Biochemist: How does a small helical binder grip a long, greasy surface dotted with charges? The target is a bacterial hemerythrin-like domain-containing protein.

Target: MMKEERVLFPYVVRMEEAVIQKEPVLPPPFGSVQNPVSMMEHEHDSAGNALRAMREACCGYTAPGDACISYQTLYKALADFEADLHEHIHLENNILFPRAIAMEKAHAR

Starting binder: EAFFFFFFLMEKFQLKRLKYIFYDYSYLFYKKGGPDPKEKETIIRILENIEKIINILEKKFDFL

Structural biologist: It lays two helices along that surface. Every structure and outcome here is computed, not measured.

Biochemist: Is the Q14R+Y25L+D62E variant predicted to bind less or more avidly than the start?

Structural biologist: About equally, so the start remains the parent. In the first helix, R14 gains a salt bridge to target D84, but L25 loses tyrosine's hydrogen bonds to the target backbone. These may cancel, while E62 stays peripheral.

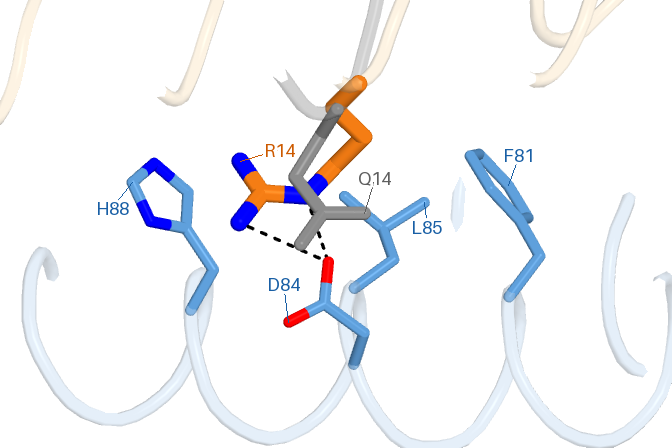
Q14R beside target F81, D84, L85 and H88, with the old side chain gray, the new orange and the target blue. Here and below, any dashes link polar atoms that lie close in one sampled model; the discussion ignores those that don't recur across predictions.

Biochemist: For F7L+I50W+I56V, is predicted binding stronger or weaker?

Structural biologist: Far weaker, with no reliable placement to inspect. In the parent, second-helix I50 rests on target L78, where tryptophan may be too bulky, but the other changes also alter interface residues.

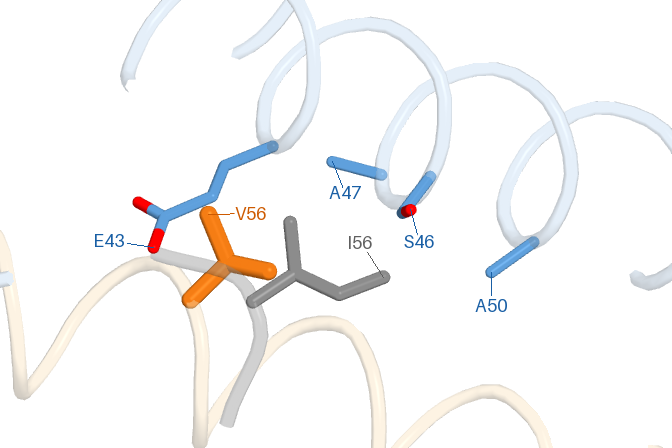
I56V beside target E43, S46, A47 and A50.

Biochemist: Does F5H+F7M+K59R leave predicted binding intact?

Structural biologist: Yes, essentially untouched, and the parent stays. Flexible, nonpolar M7 keeps phenylalanine's contacts with target L91, E92 and L96, and R59 keeps the salt bridge to target E43. H5 lets go of target F9, apparently at little cost.

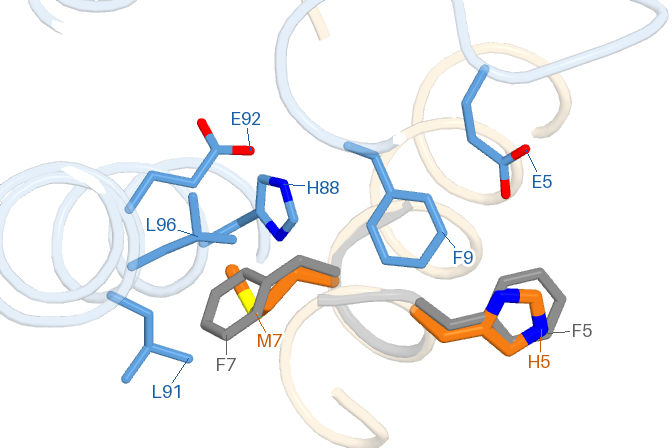
F7M and F5H near target F9, H88, L91, E92 and L96.

Biochemist: Should F7Y+I50V+F61L bind less or more avidly?

Structural biologist: Less avidly, in the model. Y7 moves off target L96, and L61 gives up the packing and backbone hydrogen bond with target R6. V50 still reaches target L78. Either loss could matter.

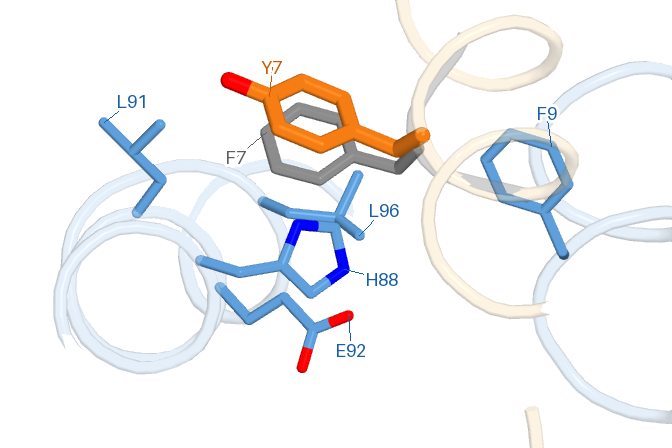
F7Y among target F9, H88, L91, E92 and L96.

Biochemist: Stronger or weaker for F4V+F5M+F7Y?

Structural biologist: Much weaker, by prediction. Binder F4 fills a pocket of target F9, V12, L96, R99, A100 and M103, whereas valine reaches only F9. M5 shifts to target V13, and Y7 hydrogen-bonds to target H88 and E92, which seemingly cannot offset the emptied pocket.

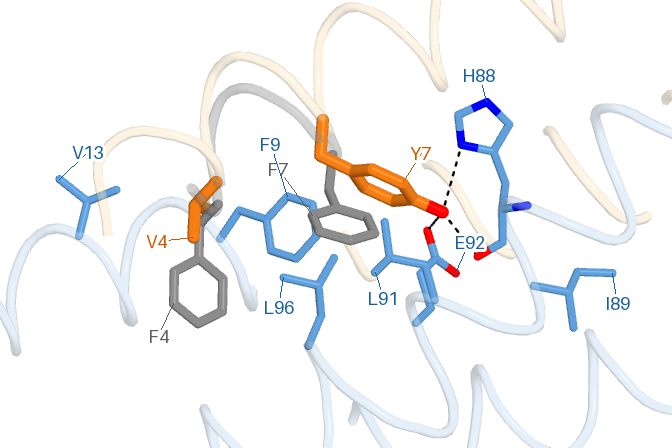
F7Y and F4V near target F9, H88, E92 and L96.

Biochemist: Does E11A+F63I leave binding intact?

Structural biologist: Yes, predicted binding improves, and this becomes the parent. A11 sacrifices a hydrogen bond to target H88 but removes a negative charge beside target E92. Near the binder's end, I63 keeps the packing on target P36, M39 and M40 and extends its backbone hydrogen bonding from target L8 to V7. Either could explain the gain.

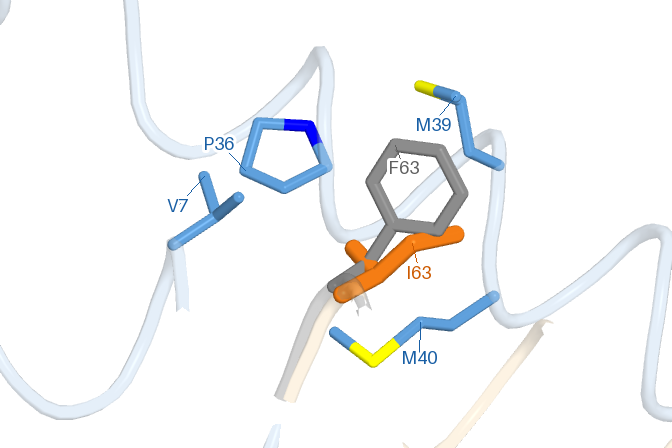
F63I beside target V7, P36, M39 and M40.

Biochemist: Does F8Y+K60E bind less or more avidly than this parent?

Structural biologist: Far less avidly, the model says. Y8 adds a hydrogen bond to target R6, but E60 replaces a salt bridge to target E92 with like charges. That repulsion probably outweighs its new hydrogen bonds to target H44 and H88.

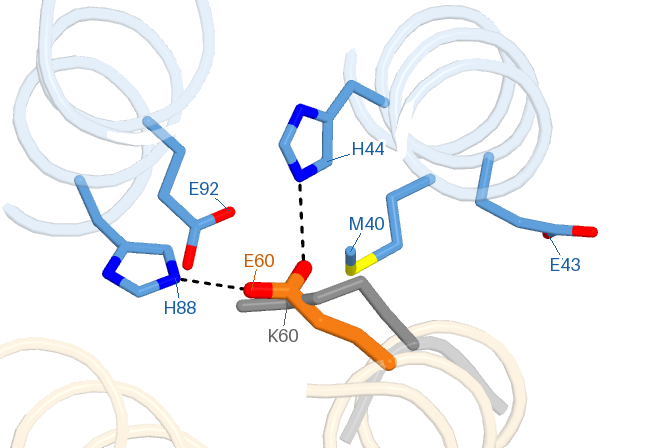
K60E among target M40, E43, H44, H88 and E92.

Biochemist: Which word fits F7Y+L18N+I50M, stronger or weaker?

Structural biologist: Predicted far weaker, with no trustworthy bound arrangement. The parent's L18 lies against target F81, a poor setting for polar asparagine, but I cannot separate that from the other changes.

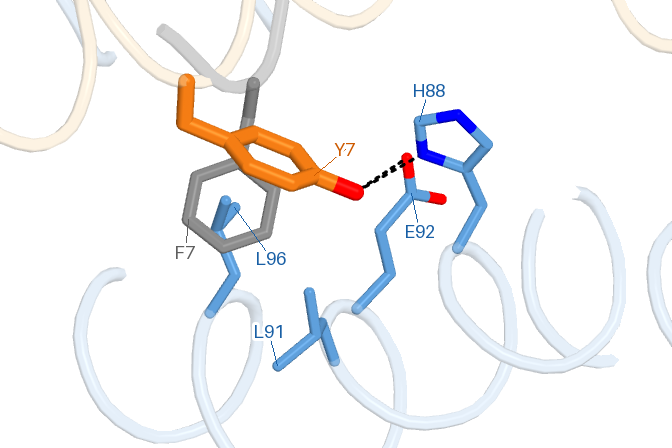
F7Y near target H88, L91, E92 and L96.

Biochemist: Does binding survive L28F+I53L?

Structural biologist: No, it is predicted to suffer badly. F28 finds no lasting contact, and L53 trades target M54 for A47. The binder shifts, loosening its F3 from target I95 and L96. Isoleucine's branching may help seat the second helix.

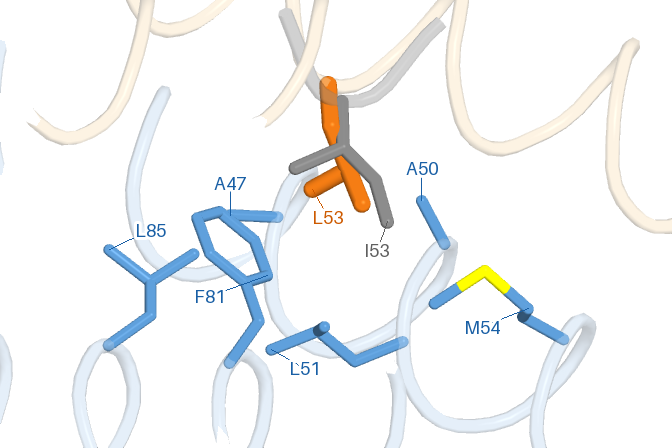
I53L near target A47, A50, L51 and M54.

Biochemist: Less or more avid with E1D+Y25F+I46L?

Structural biologist: More avid in the prediction, making this the new parent. D1 adds a salt bridge to target R99. F25 loses a hydrogen bond but packs against target Y71, L74 and Y75, while L46 exchanges target A57 for L78. Fuller nonpolar packing plausibly helps, though the credit cannot be divided.

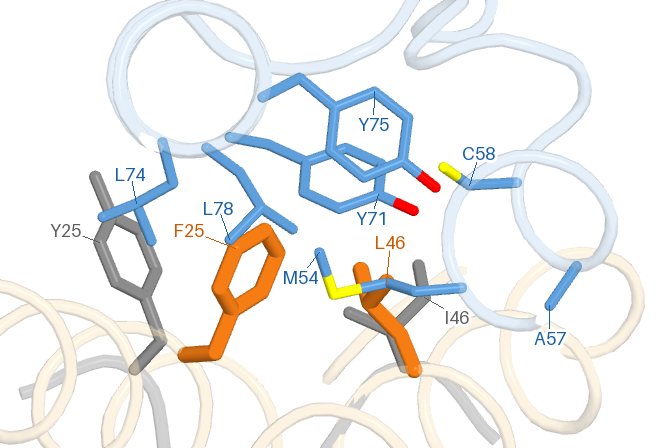
I46L and Y25F among target C58, Y71, L74, Y75 and L78.

Biochemist: Is F8Y+K59R expected to be stronger or weaker?

Structural biologist: Neither; about equal, so it is not kept. Y8 hydrogen-bonds to target R6 but leaves target F9, and R59 forms a salt bridge with target E43. Such polar contacts may do little more than replace bonds to water.

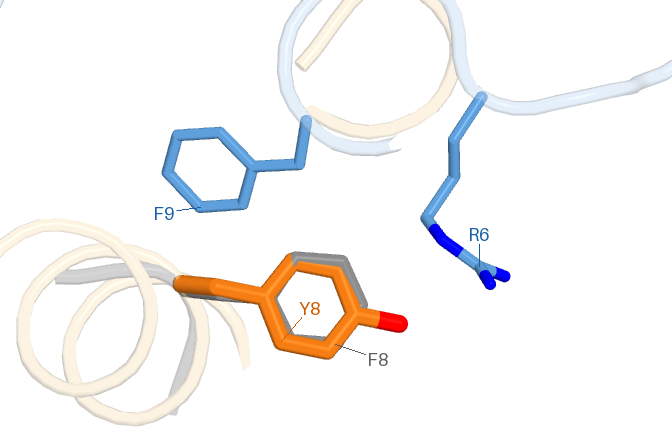
F8Y beside target R6 and F9.

Biochemist: Does F8Y+I63F leave binding intact?

Structural biologist: No, it impairs predicted binding. Y8 again leaves target F9. F63 touches more of the target, including V37 and F97, but loses M39, and distant contacts such as the binder D1 salt bridge disappear. Since the previous variant tolerates F8Y, I suspect the larger ring at 63.

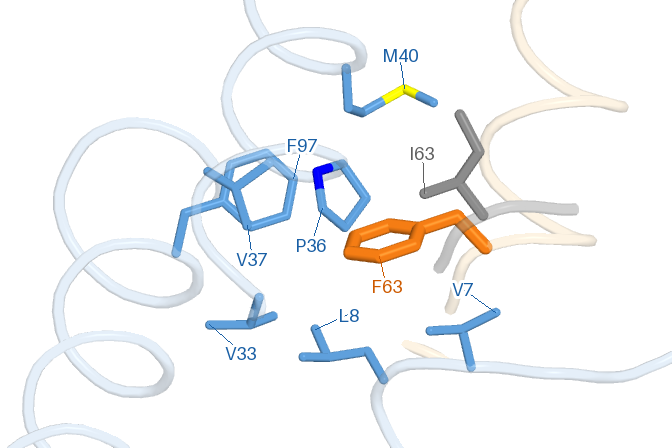
I63F among target V7, L8, P36, V37, M40 and F97.

Biochemist: Would F4V+Q14N+K60E bind less or more avidly?

Structural biologist: Less avidly, as modelled. N14 gains a hydrogen bond to target H88, but V4 again retains only target F9, and E60 again faces target E92. Both look costly.

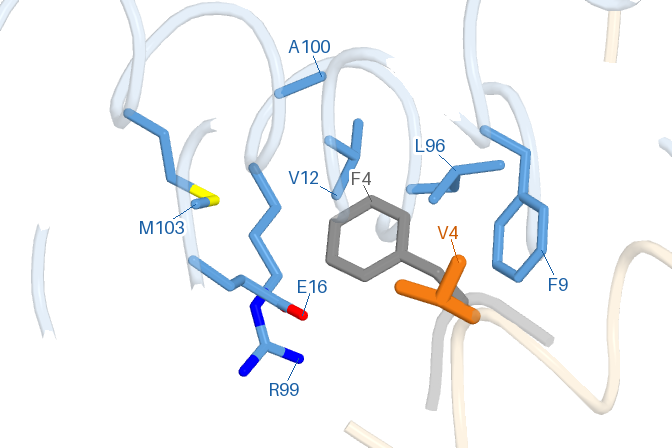
F4V in the pocket of target F9, V12, L96, R99, A100 and M103.

Biochemist: And F4V+T42I+K60E, stronger or weaker?

Structural biologist: Weaker, by prediction. I42 touches target C58 just as threonine does. V4 now reaches target F9, V12 and L96, yet misses the rest of the pocket, and the charge conflict at binder 60 recurs.

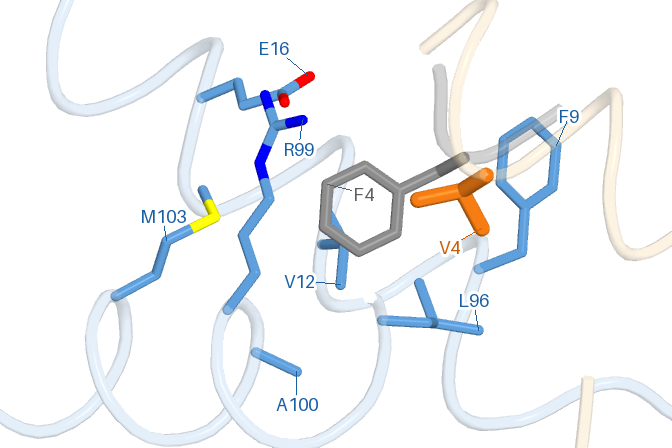
F4V with target F9, V12, L96, R99, A100 and M103.

Biochemist: Is binding preserved with F4I+L18F+I43V?

Structural biologist: No, the predicted loss is large. I4 misses target R99, A100 and M103, again suggesting that a smaller side chain underfills the pocket. V43 keeps target Y71, and F18 spreads from target F81 onto M54 and L78. The contacts don't explain why this fares worse than the last two variants.

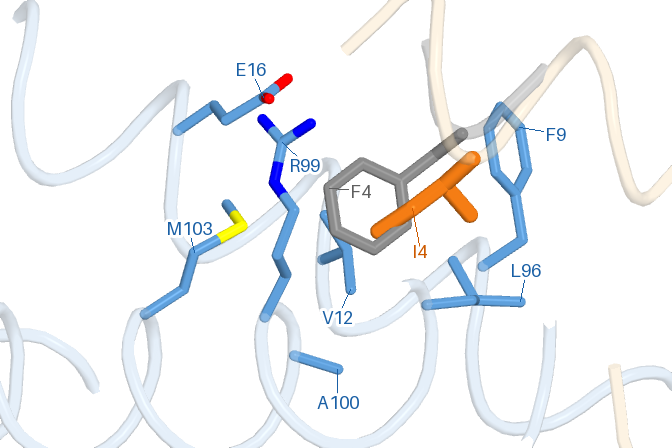
F4I with target F9, V12, L96, R99, A100 and M103.

Biochemist: Does F25M+L28Y+I53T bind less or more avidly?

Structural biologist: Far less avidly in the model, which cannot settle on a complex. The parent's F25 and L28 share target Y71 and L74, and its I53 covers target A50, L51 and M54. Disturbing both nonpolar patches may be too much.

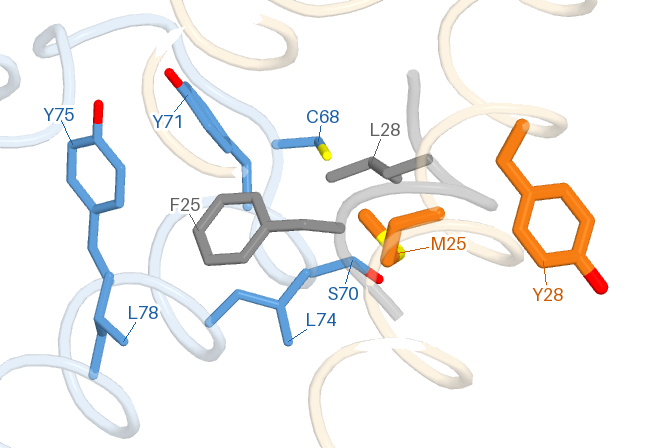
F25M and L28Y, laid onto the parent's pose, near target S70, Y71, L74 and Y75.

Biochemist: Which design comes out best, then?

Structural biologist: The one carrying E11A+F63I and E1D+Y25F+I46L. It is predicted to bind better than the start, with a confidently modelled interface.

Final binder: DAFFFFFFLMAKFQLKRLKYIFYDFSYLFYKKGGPDPKEKETIIRLLENIEKIINILEKKFDIL

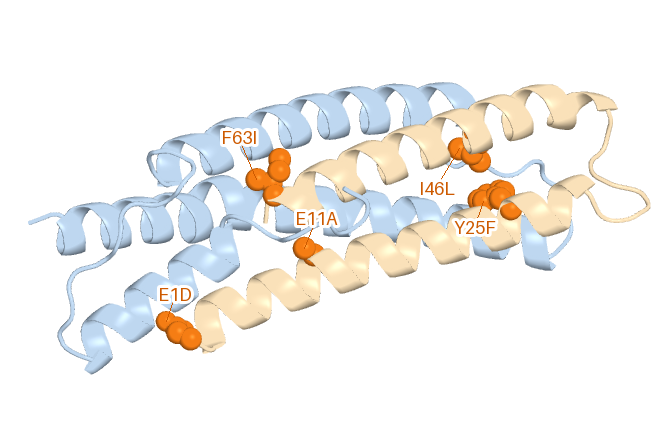
The final complex, with the target pale blue, the binder pale orange and side chains that differ from the start as orange spheres.

Biochemist: What does this target want from a binder?

Structural biologist: The predictions favor an extended, closely fitted nonpolar face, although no change is tested alone. On the binder, that means a large aromatic at 4 for the pocket by target F9 and L96, phenylalanine or methionine at 7, and F25 and L46 against target Y75. They favor keeping L18, I50 and I53 in the middle, and isoleucine at 63, whose backbone pairs with target V7 and L8.

For charges, they favor binder K60 opposite target E92, a small neutral residue at 11, and aspartate at 1 near target R99. They argue against shrinking binder F4, putting tyrosine at 7, placing an acid beside target E92, or trading nonpolar packing for extra hydrogen bonds.